# Shaping a nanobody against the PLAT domain of polycystin-1

A glutamate projects from a loop of the human polycystin-1 PLAT domain, offering a binder both a negative charge and hydrogen-bond acceptors. Nearby, a second loop presents a leucine, a proline and exposed backbone. The binder addressing this target is a 124-residue nanobody. All structures and binding outcomes here are computed predictions, not measurements.

Target sequence: FKYEILVKTGWGRGSGTTAHVGIMLYGVDSRSGHRHLDGDRAFHRNSLDIFRIATPHSLGSVWKIRVWHDNKGLSPAWFLQHVIVRDLQTARSAFFLVNDWLSVETEANGGLVEKE

Starting nanobody: EVQLVESGGGLVQPGGSLRLSCAASGFTLSKYSISWVRQAPGKGLEWIGRIIKSGKTYYNPSLESLVTISRDNSKNTLYLQMNSLRAEDTATYYCARLTLGGGGGGGGYTYDVWGQGTTVTVSS

Folding the sequences together gives this model.
């Protein structure tokens, strides 16, 4: 089963991250497990990054995401605007507004956020 | 005056080890996150690792088995231990202080204090 994950980084100065980003999708039928979102020049300021993952079973309707980063690199803090998950089998999409920082040093969210 | 000063660089043979020091003055080192960074001749900056306020360390995966960052709060000094040195480790090594929410309402990191660097040359 194929899913497309669209990740929008904020436009403000310093919004991008040098850290490696991971995600887990929570569906009504199953979970994706931990997935690394790797890409060349991904997660720079104002970027829209598009990833595809495959699962052995349908997730069903995706109702929650967990997103994190590993706090590595010179500038690991990340302003995450939103995530869109597209189920490529059903053409359904789920929108997750985050609009906040993932920053270990600020302790506001740390390096991890969950959104429903 | 807020300062970071690196020392302990020099000439070392391949396979050798070296410990670099980063002495802080004008501020308490343990109240900030500090990165070690290096720049090889003709190359860009390469992040080595960071120690955060709690003492937790993060490393560049390509260097993780070769380097260790430690902090001695009684001496207000940060250390970089490097082992199994290779010619490609020849660089100028810097420590840099991270601050948060720097300038203009940004919520991201900025490095507001840099040392002048200490040079390591790995040569047979």
């Amino acid at each position: 089963f194929k899913y497309e994950i669209l990740v929008k980084t904020g436009w403000g100065r310093g919004s991008g991250t040098t850290a490696h980003v991971g995600i887990m999708l929570y569906g009504v039928d199953s979970r994706s497990g931990h997935r690394h979102l790797d890409g060349d020049r991904a997660f720079h300021r104002n970027s829209l990054d598009i990833f595809r993952i495959a699962t052995p079973h349908s997730l069903g309707s995706v109702w929650k995401i967990r997103v994190w980063h590993d706090n590595k690199g010179l500038s690991p803090a990340w302003f995450l605007q939103h995530v869109i998950v597209r189920d490529l089998q059903t053409a359904r999409s789920a929108f997750f507004l985050v609009n906040d920082w993932l920053s270990v040093e600020t302790e506001a969210n740390g390096g991890l956020v969950e959104k429903e | 005056e807020v300062q970071l000063v690196e020392s302990g660089g020099g000439l070392v043979q391949p396979g050798g080890s070296l410990r670099l020091s980063c002495a802080a003055s004008g501020f308490t080192l343990s109240k900030y996150s500090i990165s070690w960074v290096r720049q090889a001749p003709g190359k860009g900056l390469e992040w080595i690792g960071r120690i955060i306020k709690s003492g937790k360390t993060y490393y560049n995966p390509s260097l993780e088995s070769l380097v260790t960052i430690s902090r001695d709060n009684s001496k207000n000094t940060l250390y970089l231990q490097m082992n199994s040195l290779r010619a490609e480790d020849t660089a100028t090594y810097y420590c840099a202080r991270l601050t948060l929410g720097g300038g203009g309402g940004g919520g991201g990191y900025t490095y507001d204090v840099w040392g002048q660097g200490t040079t390591v040359t790995v040569s047979s």

Numbering runs sequentially along each chain. In the starting model, binder S33, R50 and Y109 converge on the glutamate, target E105. Binder W47, R50, Y58, P61 and Y111 hold the target loop spanning N71 to P76.

## Variant 1: Y32S, L100P, G101P, G104P

This variant probably binds the target slightly better than the start. In CDR3, P101 rests against target W101 and S103, where glycine made no steady contact, while P100 largely gives up leucine's packing on target E105. Binder V37 now reaches target L74, and the G108 backbone hydrogen-bonds to that of target R13. Prolines may stiffen this glycine-rich loop, although no substitution is isolated. All four are carried forward.

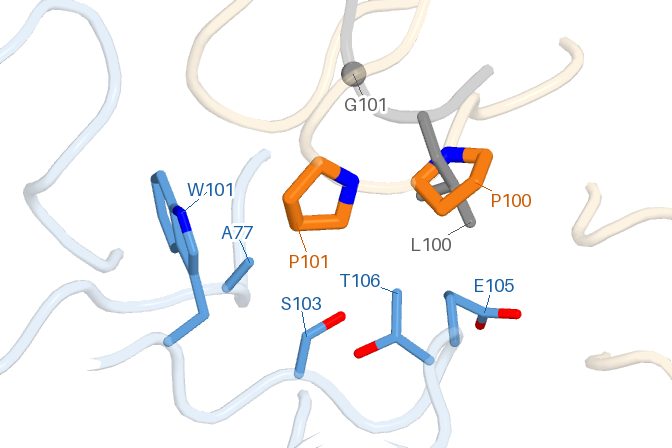
G101P and L100P, with old side chains in gray, new ones in orange and target residues, including W101, S103 and E105, in blue. Only one of the repeated predictions is pictured each time, with dashes for its possible hydrogen bonds; the discussion ignores those that don't recur across predictions.

## Variant 2: G105F

The binder bearing G105F is predicted to engage the target about as tightly as the best design so far. Neither residue makes a steady contact from this CDR3 position, so the ring apparently adds little. Glycine stays.

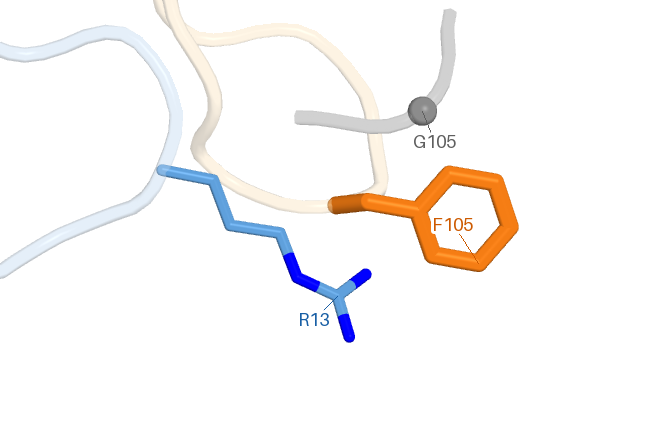
G105F with target R13.

## Variant 3: R50Q, L98W, G105V, Y109T

These substitutions are expected to leave the nanobody less able to bind. In CDR2, R50 hydrogen-bonds to the backbone of target N71 and G73, whereas the shorter glutamine bonds only to N71. T109 touches target W101 but lacks tyrosine's bonds to target S103 and E105. These losses plausibly outweigh W98's added packing on target S75, and the set is dropped.

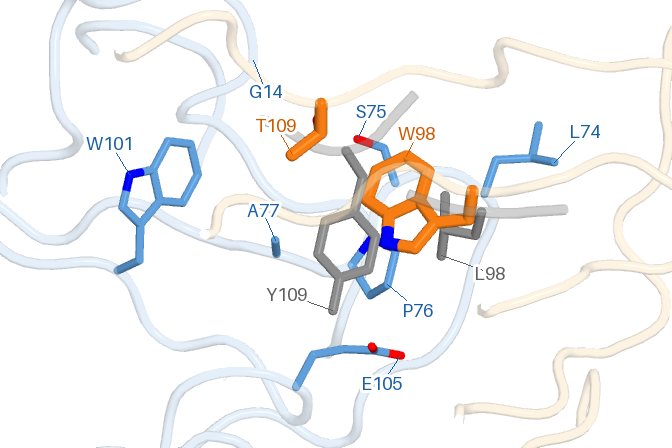
Y109T and L98W with target S75, P76, W101 and E105.

## Variant 4: P100G, P101F, G105F, Y111F

Assessed computationally, this variant binds less strongly than the best design so far. F111 still lies against target L74 but has no hydroxyl to bond to its backbone. F101 keeps contact with target W101 but not S103, and F105 reaches target L74. The missing hydroxyl or a looser CDR3 could be responsible. Nothing is kept.

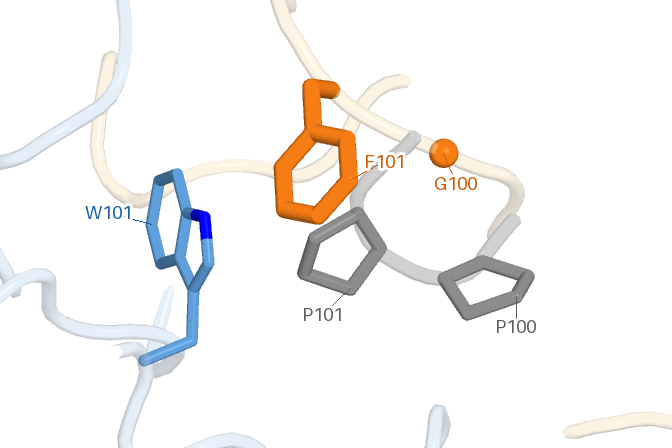
P101F and P100G with target W101, the old binder overlaid on the new pose.

## Variant 5: K56R, T99V, P100L, P101R

For this variant, the modelled interface binds about as well as before. R101 gives up proline's packing and brings a positive charge near target R13, while binder K53 gains contacts with target E105. These effects may cancel, and the design stays as it was.

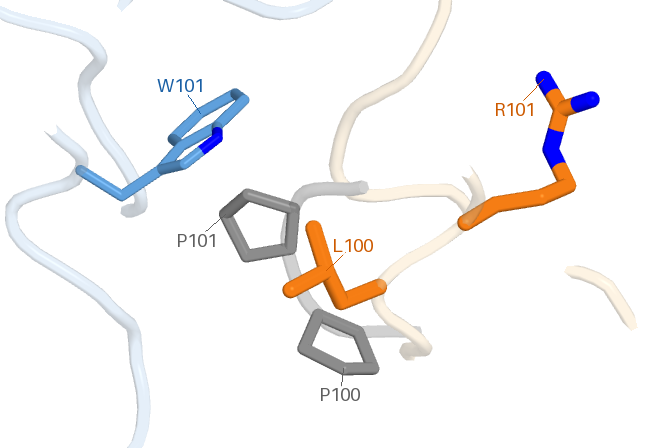
P101R and P100L with target W101, the old binder overlaid on the new pose.

## Variant 6: S30Q, L98R, T99S, G106S

Together, these substitutions yield a slightly tighter predicted binder. At the base of CDR3, leucine's contact with target P76 gives way to an arginine salt bridge with target E105. The other new residues make no steady contact, so charge pairing is a likely, though unproven, explanation. All four are retained.

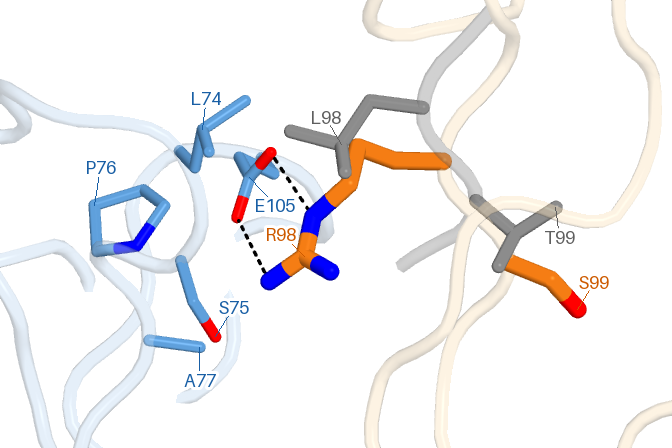
L98R and T99S with target P76 and E105.

## Variant 7: Y58S, Y59W, Y109L

This variant is predicted to bind far worse. Binder Y109 spreads across target A77, W101, S103 and T106, hydrogen-bonding to the last two, whereas leucine only packs against E105 and T106. In CDR2, S58 trades ring packing on target N71 for a bond to its backbone. Either lost tyrosine could matter, and the set is discarded.

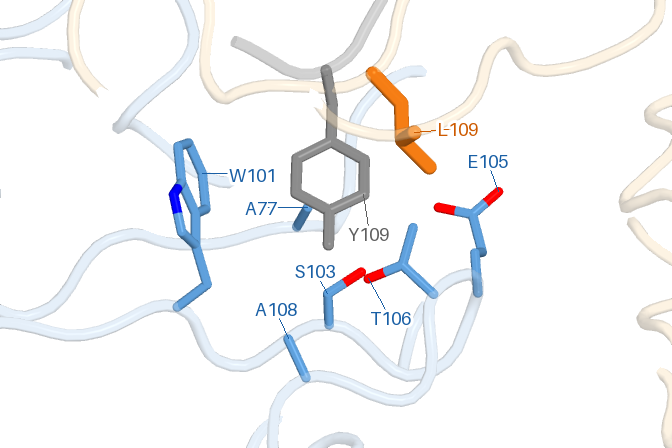
Y109L with target A77, W101, S103 and T106.

## Variant 8: R98L, P100L, P101R, G103S

The binder bearing these substitutions is expected to hold the target about as tightly as the best design so far. It loses R98's salt bridge and the proline contacts with target W101 and T106. Binder K53 again picks up target E105, perhaps compensating. None is adopted.

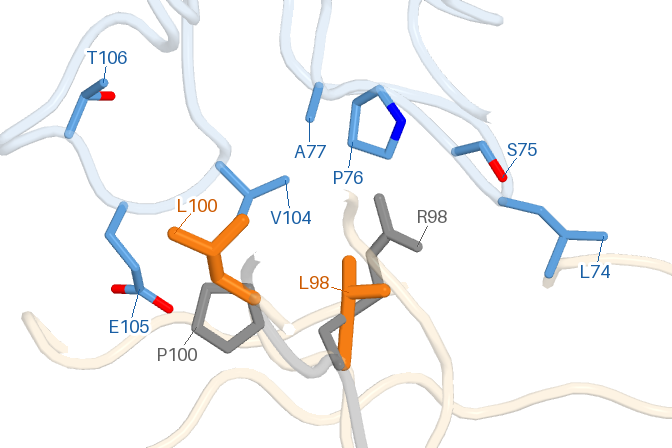
R98L and P100L with target V104, E105 and T106.

## Variant 9: S33A, I52T, P100G, P101Y

This combination is predicted to leave the nanobody far less able to bind. Y101 gains hydrogen bonds to target S103, T106 and E107, but A33 in CDR1 cannot make serine's bond to target E105, and binder V37 and R50 lose contacts with target L74. The new contacts seem a poor exchange for the old, and the variant is set aside.

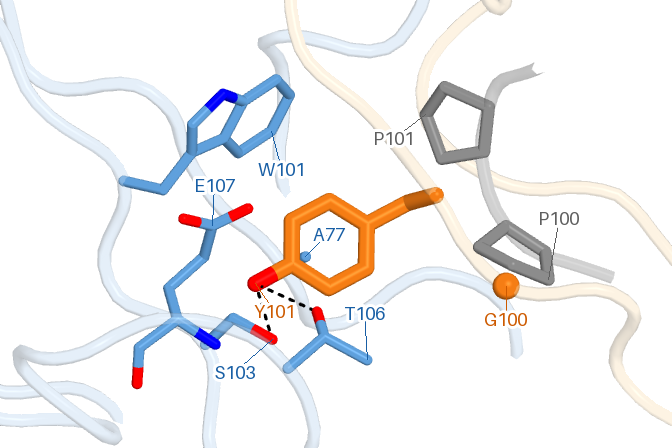
P101Y and P100G with target W101, S103, T106 and E107, the old binder overlaid on the new pose.

## Variant 10: Y109I

Y109I yields a looser predicted binder. Isoleucine retains only the contact with target A77, losing W101 and the hydrogen bonds to S103 and T106. This single substitution suggests that a hydrophobic side chain cannot easily replace tyrosine's reach and hydroxyl. Y109 stays.

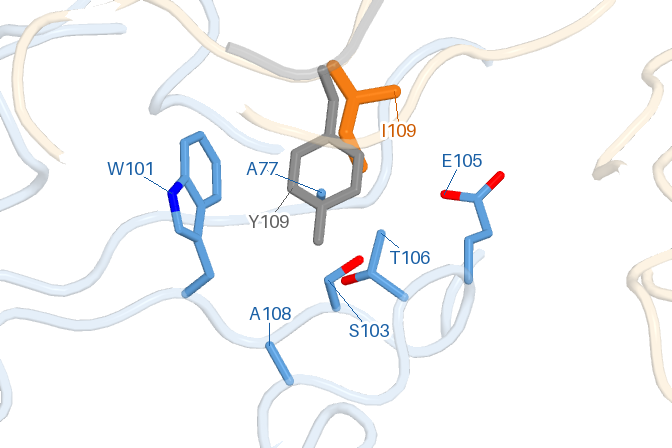
Y109I with target A77, W101, S103 and T106.

## Variant 11: L29I, S54G, T110K

This variant probably binds better, according to the model. The positions, one in each CDR, make no steady target contact before or after, so contacts do not explain the gain. All three substitutions are carried forward.

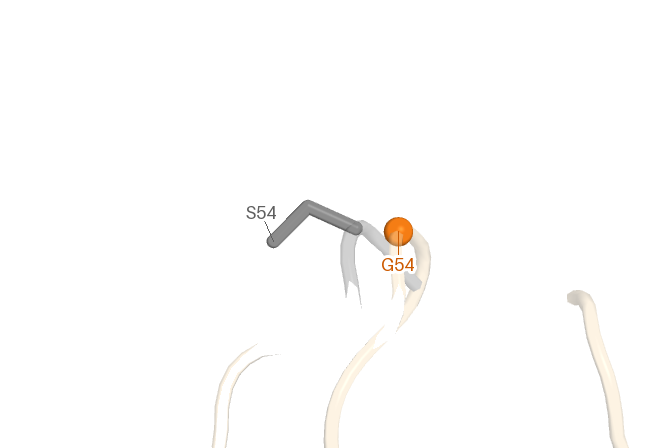
S54G, with no target residue close enough to draw.

## Variant 12: S33H, R50Y, R98K

Computed binding for this variant is far weaker than for the best design so far. Three binder partners of target E105 change at once, and no reliable pose emerges, so the new contacts are unknown. Disruption of that polar cluster is a reasonable guess. The set is rejected.

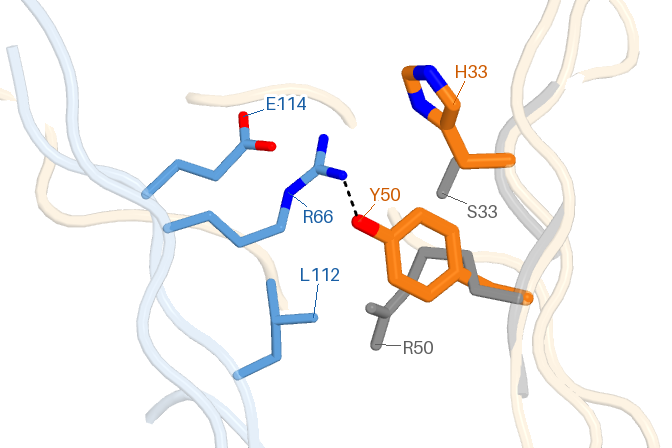
R50Y and S33H with target R66, L112 and E114, the old binder overlaid on the new pose.

## Variant 13: S33N, K53N, S106W, G107F

Here the modelled interface binds worse. In CDR3, W106 finds target F79 and N99, and F107 leans on target R13. However, N33 bonds to the backbone of target E105, and binder R50 loses its salt bridge to that glutamate. Peripheral packing apparently fails to repay the disturbance, and nothing is retained.

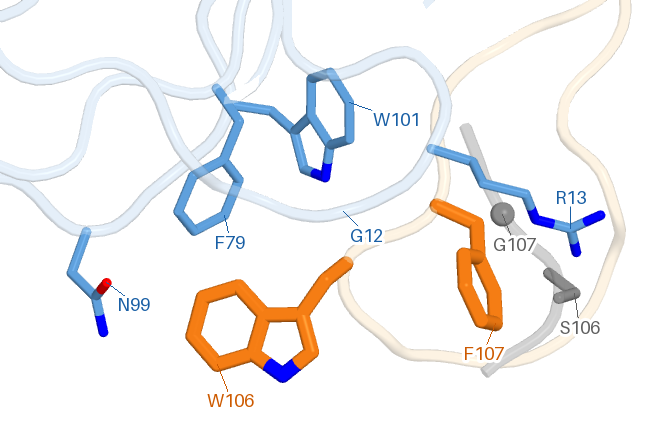
S106W and G107F with target R13, F79 and N99, the old binder overlaid on the new pose.

## Variant 14: K56I

K56I yields a tighter predicted binder. Neither side chain at this CDR2 position steadily touches the target. Binder Y109 gains packing on target E105, hinting at an indirect effect, but the cause is unclear. I56 is kept.

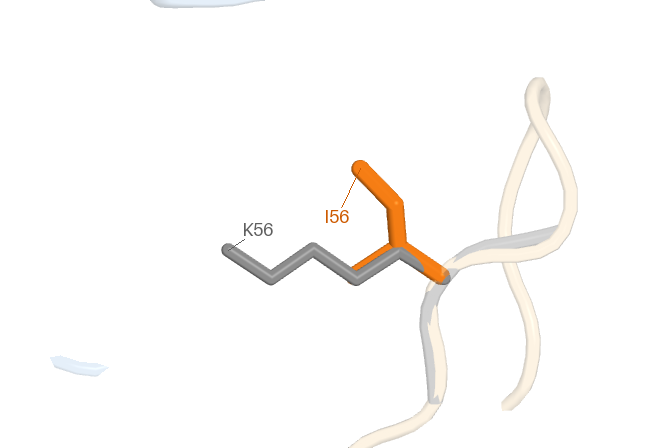
K56I, with no target residue close enough to draw.

## Variant 15: R50F, I52Y, K53T, Y58N

This variant is expected to bind far worse. It replaces the CDR2 side chains that pack on target N71, V104 and E105, and phenylalanine can supply neither R50's charge nor its hydrogen bonds. The model cannot place the binder with confidence, and no single cause can be assigned. All four are dropped.

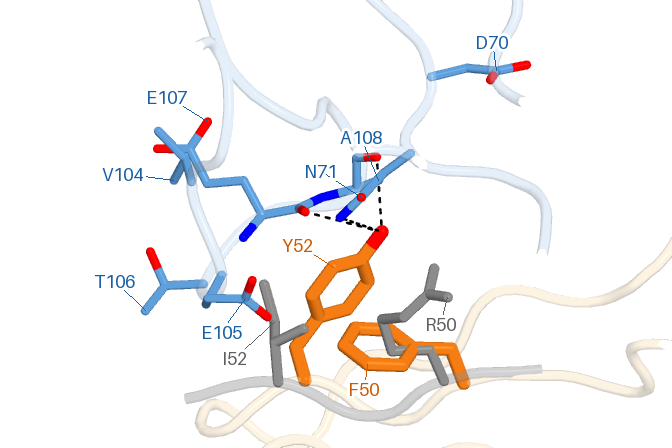
I52Y and R50F with target N71, V104 and E105.

## Variant 16: S32Y, T57K, R98L, S99V

These substitutions are predicted to leave the nanobody less able to bind. L98 touches target E105 without a salt bridge, and binder S33 loses its hydrogen bond there. Variant 8 tolerates R98L, perhaps because binder K53 steps in, which does not happen here. The set is not adopted.

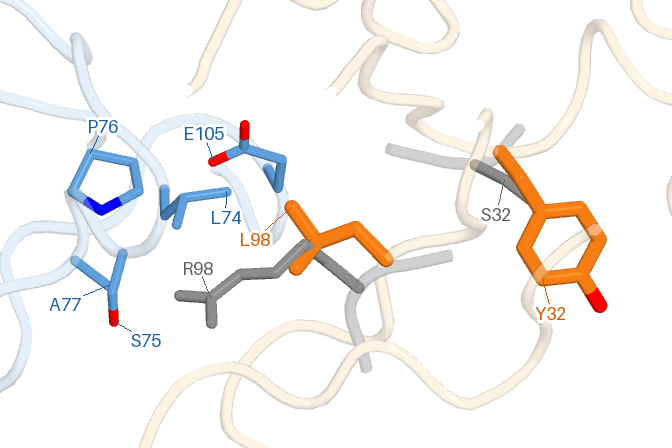
R98L and S32Y with target L74, P76 and E105.

## The resulting design

Variant 14 is the best overall, combining the substitutions of variants 1, 6, 11 and 14. It is predicted to bind far better than the start, with moderate confidence in the modelled interface.

Final sequence: EVQLVESGGGLVQPGGSLRLSCAASGFTIQKSSISWVRQAPGKGLEWIGRIIKGGITYYNPSLESLVTISRDNSKNTLYLQMNSLRAEDTATYYCARRSPPGGPGSGGYKYDVWGQGTTVTVSS

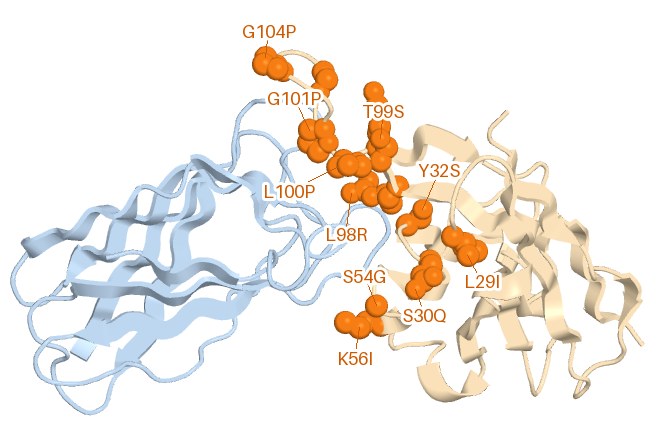
The whole final complex, with the target in pale blue, the binder in pale orange and side chains that differ from the start as orange spheres.

## What this target wants

The predictions favor surrounding target E105 with a small hydrogen-bond donor at binder position 33 and arginines at 50 and 98, although R98 is sometimes replaceable. On the target's N71 to P76 loop, they favor backbone hydrogen bonds from binder R50 and Y111, with nonpolar and aromatic packing from V37, W47, Y58 and P61. The target patch of A77, W101 and S103 prefers tyrosine at binder position 109, while the neighboring contact from binder P101 appears less essential.

The changes to avoid are aliphatic replacements for Y109 and combinations that replace S33 or R50. Extra aromatic residues in CDR3 bring no predicted gain in the variants tried, even when they add contacts. Positions outside the contact surface, such as binder 56, can improve predicted binding while leaving the central interactions intact.